# Substitutions in a nanobody designed against an HTH cro/C1-type protein

Target, an HTH cro/C1-type domain-containing protein from Paenibacillaceae: MIMKFGAIMQACRERAGLSQEQMAERLHRTQSCISKIEKDKKVPDMSTFLLWVEATGAKDVAVAFLCGMDGISIMQNVMQFVGG

Starting nanobody, numbered sequentially along the chain: EVQLVESGGGLVQAGESLRLSCAASGSTDNIDLWGWYRQPPGKQREGVAAIGFLGTTSYAESVKGRFAISKANAKNTVYLQMNSLRPEDTAVYYCKVSRRSRDYWGQGTQVTVSS

Co-folded model of the target and the binder:
């Protein structure tokens, strides 16, 4: 079972009010890399995912992921704040 | 508000080491990300290293293997250990914190590496 985190990661970035370029700058990546990750065209390694969550201040996602919540449950939680 | 004070800069010779410190005060709960940036003479400010609230680190390619970022949570302080310094590392180094998606910057500390 492959979890698709691109949408969750995009929601975290948008909730934080960051552009893809700002995200890239914080993670020492290119904007193209950020875009590919968000579209599930590139799979982030664990450190990239964790730093992304940290950089966007998404402590709720970090706790949920480390506690083994599935991606659907995490997305519903994130979308609740974005949809506000 | 978060206030940042950088220290540890100075003049060193190529190949030497320096350790920068950045002490945060004020509203320091829930800091998400600590970062070190630098602005070389006549160039735009660029990212150097970052460390998140879980301890995950990231580095600019130009400093990987030479620089190490760390933090002491009890002291609200982040460090940048800079080893094997080169003249191109000469820059004003800035500390940045992100708290609740807001960025706070220090005033900068000068690092000069002579050949």
């Amino acid at each position: 079972m492959i979890m698709k985190f691109g949408a969750i990661m995009q929601a975290c970035r948008e909730r934080a009010g960051l552009s893809q370029e700002q995200m890239a700058e914080r993670l020492h990546r290119t904007q193209s890399c950020i875009s590919k990750i968000e579209k599930d065209k590139k799979v982030p390694d664990m450190s990239t995912f964790l730093l992304w969550v940290e950089a966007t201040g998404a402590k709720d996602v970090a706790v949920a992921f480390l506690c083994g919540m599935d991606g659907i449950s995490i997305m519903q939680n994130v979308m609740q704040f974005v949809g506000g | 508000e978060v206030q940042l004070v950088e220290s540890g800069g100075g003049l060193v010779q190529a190949g030497e080491s320096l350790r920068l410190s950045c002490a945060a005060s004020g509203s320091t709960d829930n800091i998400d990300l600590w970062g070190w940036y630098r602005q070389p003479p006549g160039k735009q400010r660029e990212g150097v290293a970052a460390i998140g609230f879980l301890g995950t680190t990231s580095y600019a390619e130009s400093v990987k293997g030479r620089f190490a970022i760390s933090k002491a949570n009890a002291k609200n302080t982040v460090y940048l250990q800079m080893n094997s310094l080169r003249p191109e590392d000469t820059a004003v180094y800035y500390c940045k914190v992100s708290r609740r998606s807001r960025d706070y910057w220090g005033q900068g500390t000068q690092v000069t590496v002579s050949s």

All structures and outcomes here come from prediction, not from measurement.

## Step 1: Ala50Pro, Lys96Ile, Ser101Phe

Binder Ala50 (CDR2) grazes target Arg26 and His28. In CDR3, Lys96 lies near the like-charged Arg26, and Ser101 rests against target Ala16. The variant ranks lower than its parent, the starting design, which remains the parent until a variant outranks it. No reliable pose emerges. Proline may distort the strand leading into CDR2, but the three effects cannot be separated.

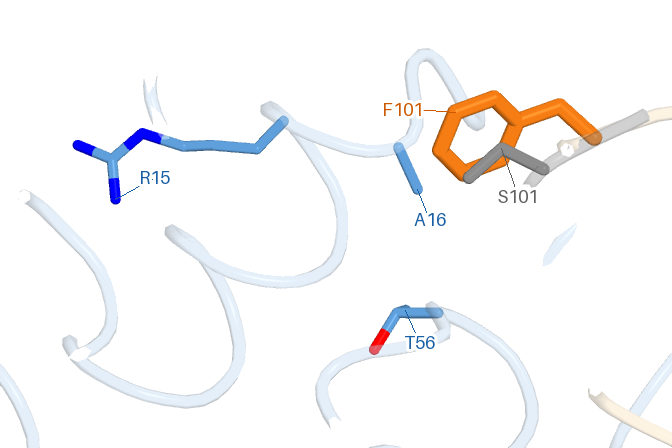
Ser101Phe with target Arg15, Ala16 and Thr56; close-ups show the old side chain in gray, the new in orange and target residues in blue. Here and below, any dashes link polar atoms that lie close in one sampled model; the discussion ignores those that don't recur across predictions.

## Step 2: Leu54Asp, Tyr59Gln, Asp103Tyr

In CDR2, binder Leu54 packs against target Glu54 and makes a backbone hydrogen bond to it, while Tyr59 brushes target His28. Binder Asp103 (CDR3) forms a salt bridge with target Arg26. Computed binding goes down, and the placement becomes uncertain. Putting an acid beside Glu54 and removing one from beside Arg26 could both be costly.

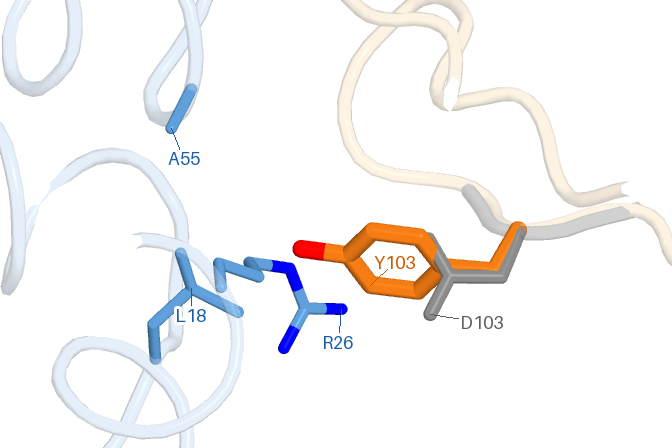
Asp103Tyr, overlaid on the parent's pose, with target Leu18, Arg26 and Ala55.

## Step 3: Phe53Trp, Ser98Arg

Binder Phe53 (CDR2) lies against target Glu54, Lys59 and Ala62, with a backbone hydrogen bond to Glu54. Binder Ser98 (CDR3) only just reaches target Arg26. By the model, this variant is less likely to bind, and it has no dependable pose. The new arginine may repel Arg26, although neither substitution is tested alone.

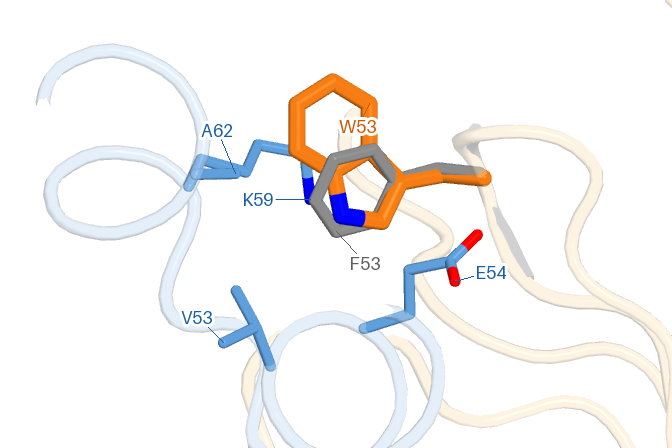
Phe53Trp, overlaid on the parent's pose, with target Val53, Glu54, Lys59 and Ala62.

## Step 4: Phe53Tyr, Ser101Ala

The binder ring lying on target Glu54, Lys59 and Ala62 gains a hydroxyl, and the serine against target Ala16 loses one. The pair ranks lower, with no settled pose. A partly buried tyrosine hydroxyl without a partner is one possible cost.

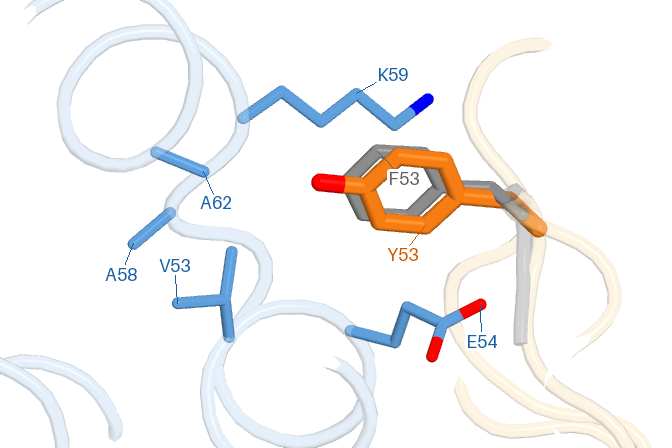
Phe53Tyr with target Val53, Glu54, Ala58, Lys59 and Ala62.

## Step 5: Phe53Leu, Ser98Thr

Leucine replaces the same binder ring, and threonine replaces the serine at the edge of target Arg26. Computed binding falls, and the model cannot place the nanobody reliably. Leucine may cover the Glu54, Lys59 and Ala62 patch less well than a flat ring, though threonine could also contribute.

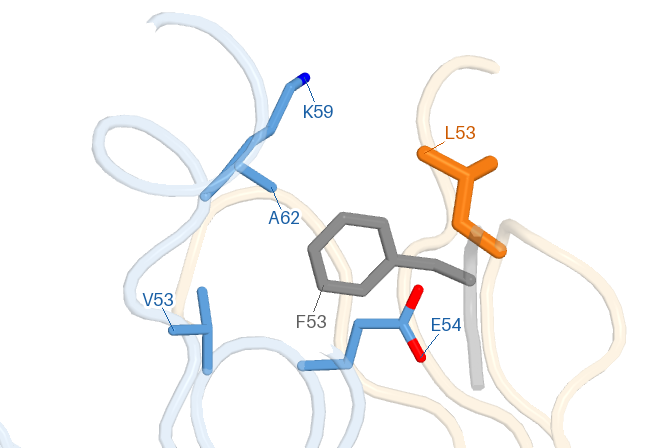
Phe53Leu with target Val53, Glu54, Lys59 and Ala62.

## Step 6: Asn30Met, Asp32Tyr, Ser101Arg

In CDR1, binder Asn30 lightly touches target Lys59, while Asp32 forms a salt bridge with that lysine and packs against target Gly57. Binder Ser101 contacts target Ala16. The variant ranks below the parent. Its pose is uncertain, so contacts cannot explain the result; tyrosine may simply fit poorly beside Gly57.

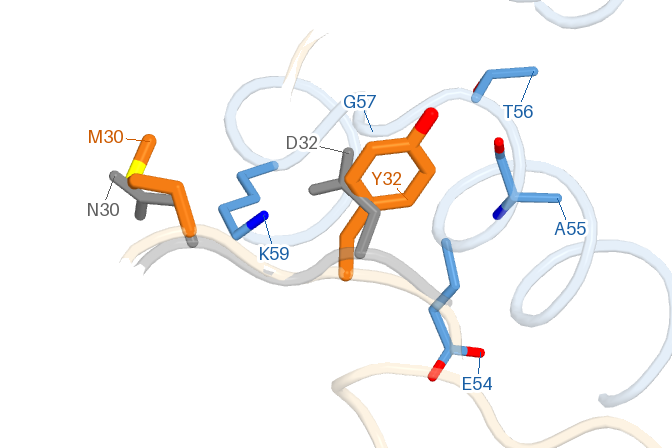
Asp32Tyr and Asn30Met, overlaid on the parent's pose, with target Glu54, Ala55, Thr56, Gly57 and Lys59.

## Step 7: Gly55Phe

Binder Gly55 (CDR2) makes a backbone hydrogen bond to target Glu54. This single substitution lowers computed binding and leaves no trustworthy pose. Glycine permits tight turns and close approach, so a large side chain probably disturbs the way CDR2 presents its backbone to the glutamate.

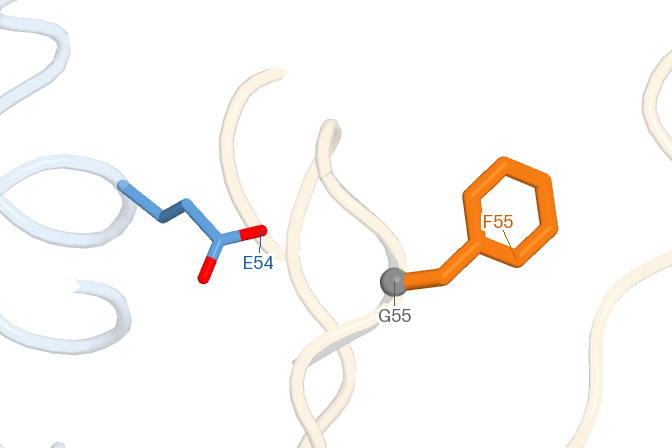
Gly55Phe with target Glu54.

## Step 8: Ile31Gln, Leu54His, Lys96Asn

Binder Ile31 (CDR1) grazes target Lys59, Leu54 packs and hydrogen-bonds at target Glu54, and Lys96 sits near target Arg26. The model finds the variant less likely to bind and gives it no clear placement. As in step 1, any relief of repulsion at Lys96 is not enough. The loss of leucine packing may matter.

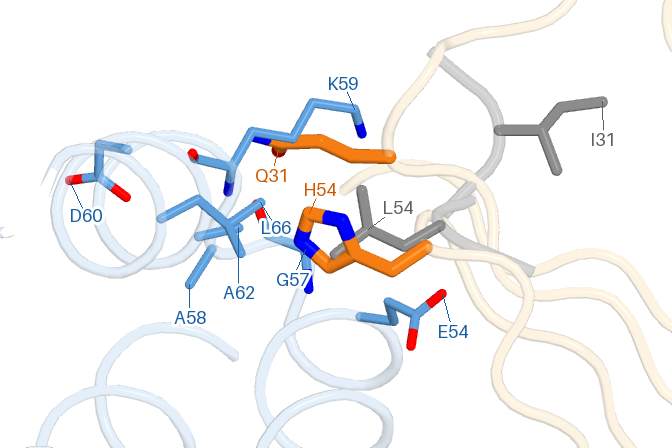
Leu54His and Ile31Gln, overlaid on the parent's pose, with target Glu54, Gly57, Ala58, Lys59, Asp60, Ala62 and Leu66.

## Step 9: Asn30Tyr, Gly55Val, Ser101Phe

The original binder residues meet target Lys59 (marginally), Glu54 and Ala16, respectively. This combination ranks lower and lacks a reliable pose. Branched valine tolerates few of the backbone conformations open to glycine, which makes it a plausible but unisolated cause.

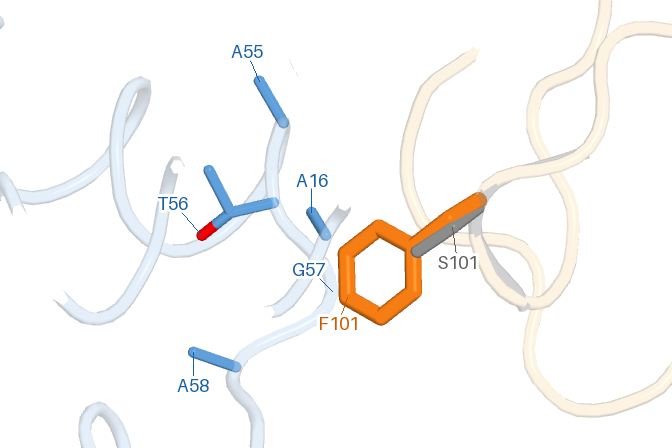
Ser101Phe, overlaid on the parent's pose, with target Ala16, Ala55, Thr56, Gly57 and Ala58.

## Step 10: Ala50Lys, Gly55Phe

Binder Ala50 lies at the fringe of target Arg26 and His28, and Gly55 bonds to target Glu54. Computed binding drops, with the pose unresolved. Gly55Phe is unfavorable by itself, so the effect of adding a positive charge near Arg26 remains unknown.

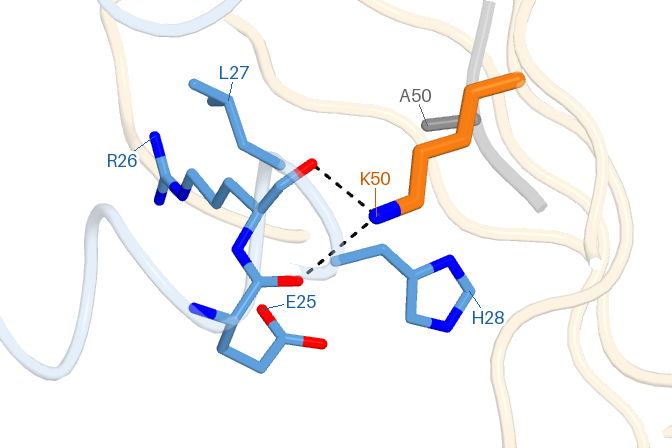
Ala50Lys with target Glu25, Arg26, Leu27 and His28.

## Step 11: Gly55Tyr

Tyrosine now replaces the binder glycine bonded to target Glu54. The variant ranks lower, again without a dependable pose. The hydroxyl could in principle bond to glutamate, but the result matches phenylalanine's, suggesting that bulk or backbone strain is the problem.

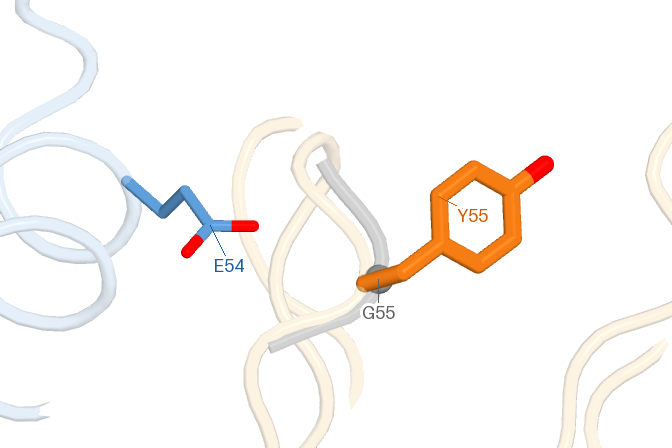
Gly55Tyr, overlaid on the parent's pose, with target Glu54.

## Step 12: Asp32His, Phe53Trp

Binder Asp32 pairs with target Lys59 and rests on Gly57, while Phe53 covers target Glu54, Lys59 and Ala62. Computed binding goes up sharply, and this variant becomes the parent.

His32 gives up the salt bridge but stays against Gly57 and hydrogen-bonds to the target backbone at Glu54 and Gly57. Trp53 keeps the phenylalanine's contacts and also reaches target Val53 and Gly57. Binder Ser101 leaves target Ala16. Histidine probably suits the exposed backbone where the helix gives way to a loop, and the larger indole covers more surface. Neither earns sole credit, but Trp53 is evidently acceptable in this setting, which casts suspicion on Ser98Arg in step 3.

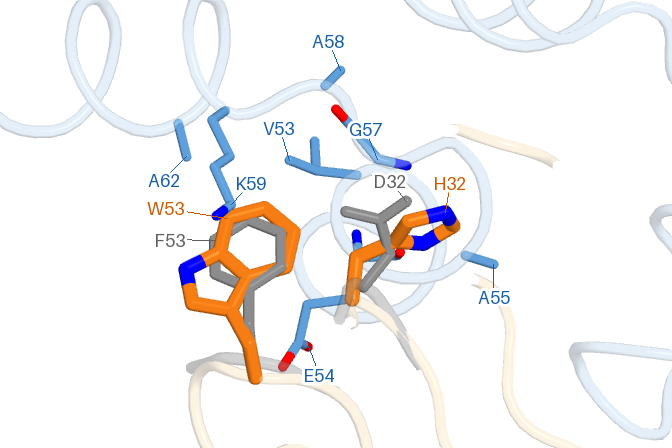
Phe53Trp and Asp32His with target Val53, Glu54, Ala55, Gly57, Ala58, Lys59 and Ala62.

## Step 13: His32Leu, Trp53Tyr

Binder His32 bonds to the target backbone at Glu54 and Gly57, and Trp53 spreads across the patch from target Val53 to Ala62. The variant ranks far lower, and no reliable pose remains. Leucine's side chain cannot form hydrogen bonds and tyrosine offers less surface than tryptophan, so both may contribute.

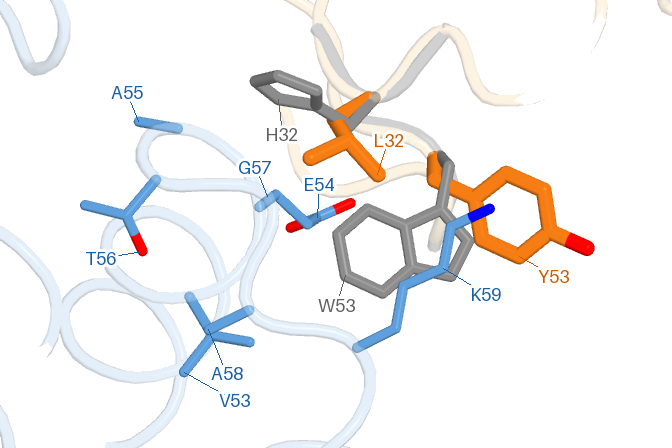
Trp53Tyr and His32Leu, overlaid on the parent's pose, with target residues Val53 through Lys59.

## Step 14: Leu33Phe

Binder Leu33 (CDR1) packs against target Arg26 and Ala55. With this one substitution, the model finds the nanobody more likely to bind, and the variant becomes the parent. Phe33 retains both contacts and adds target Leu51 and Glu54. The ring probably fills the space between the two target helices more completely, burying nonpolar surface.

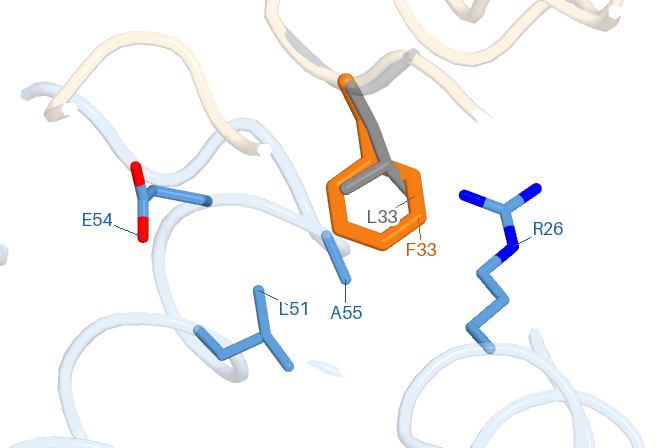
Leu33Phe with target Arg26, Leu51, Glu54 and Ala55.

## Step 15: His32Tyr, Thr56Ile, Ser58Tyr

Binder His32 bonds to the target backbone at Glu54 and Gly57. In CDR2, Thr56 packs on target Ser47, Leu50 and Leu51 and hydrogen-bonds to Glu54, while Ser58 bonds to target His28 and the backbone of Leu27. Computed binding goes down steeply.

The nanobody adopts a different pose. Tyr32 meets target Ala64, Cys67 and Met69; Ile56 packs on target Asp60 with a backbone hydrogen bond; and Tyr58 lies against target Arg15, Val78 and Phe81. Replacing three hydrogen-bonding side chains with bulkier ones likely undermines the original fit, and the new contacts do not appear to compensate.

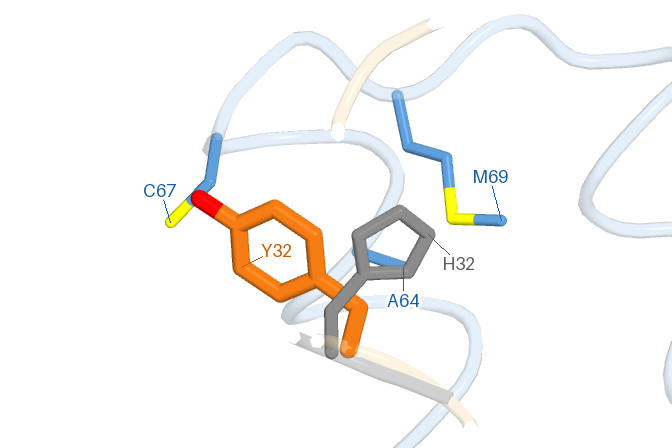
His32Tyr, with the parent overlaid on the new pose, beside target Ala64, Cys67 and Met69.

## Step 16: Asn30Ser, Ser98Asp, Arg99Ser

In the parent, binder Asn30 hydrogen-bonds to target Lys59, Ser98 grazes target Arg26, and Arg99 (CDR3) has no persistent target contact. The variant ranks higher and is kept.

Asp98 forms a salt bridge with Arg26, while neither new serine makes a lasting contact. Binder Thr56 gains a backbone hydrogen bond to target Glu54, and Trp53 loses touch with target Val53. The salt bridge is the likeliest benefit, perhaps helped by removing a positive charge from CDR3, but no variant isolates it.

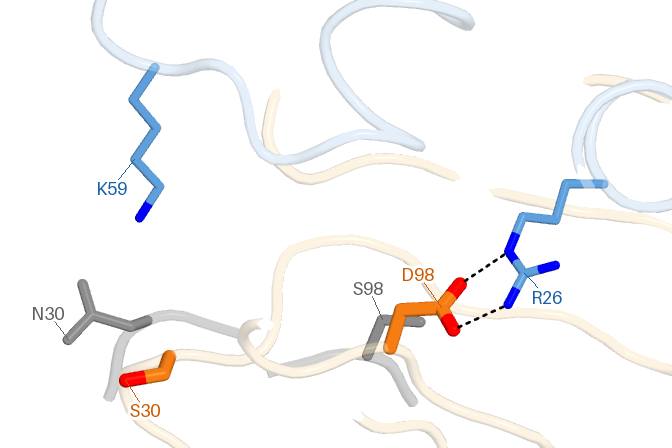
Ser98Asp and Asn30Ser with target Arg26 and Lys59.

## Final design

The best design carries Asn30Ser, Asp32His, Leu33Phe, Phe53Trp, Ser98Asp and Arg99Ser. It ranks far higher than the starting nanobody, and its interface is predicted with confidence.

Final sequence: EVQLVESGGGLVQAGESLRLSCAASGSTDSIHFWGWYRQPPGKQREGVAAIGWLGTTSYAESVKGRFAISKANAKNTVYLQMNSLRPEDTAVYYCKVDSRSRDYWGQGTQVTVSS

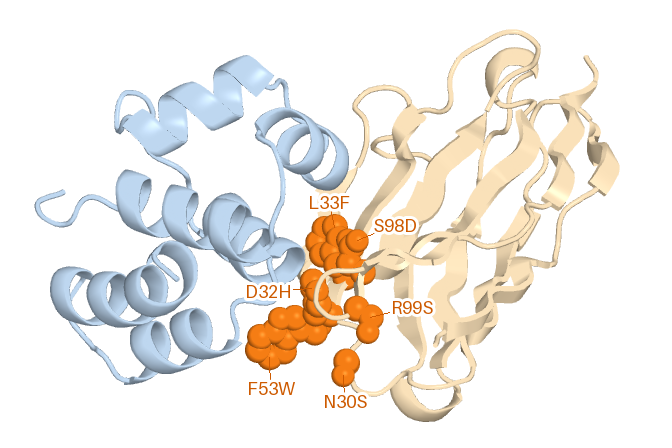
The final complex, with the target in pale blue, the binder in pale orange and side chains that differ from the start as orange spheres.

## What the predictions favor against this target

The modelled interface centers on target Glu54 and Arg26. Around Glu54, the predictions favor a CDR2 that offers backbone hydrogen bonds from binder residues 53 to 56, with glycine retained at 55 and leucine at 54. The small hydroxyl side chains of binder Thr56 and Ser58 bond to target Glu54 and to Leu27 and His28, respectively, and framework Tyr37 packs on target Glu25.

Aromatic residues are favored at binder position 33, where phenylalanine spans target Arg26 to Ala55, and at 53, where tryptophan covers target Glu54, Lys59 and Ala62. The tryptophan's benefit appears together with His32, a polar ring that bonds to the target backbone. Target Arg26 is best met by acids, here binder Asp98 and Asp103, although nearby Lys96 is tolerated.

The clearest thing to avoid is a bulky side chain at binder position 55. On the weaker evidence of combined substitutions, the predictions also disfavor leucine or tyrosine at 32 or 53, larger residues at 56 and 58, an acid beside target Glu54, and added positive charge or a lost acid near target Arg26.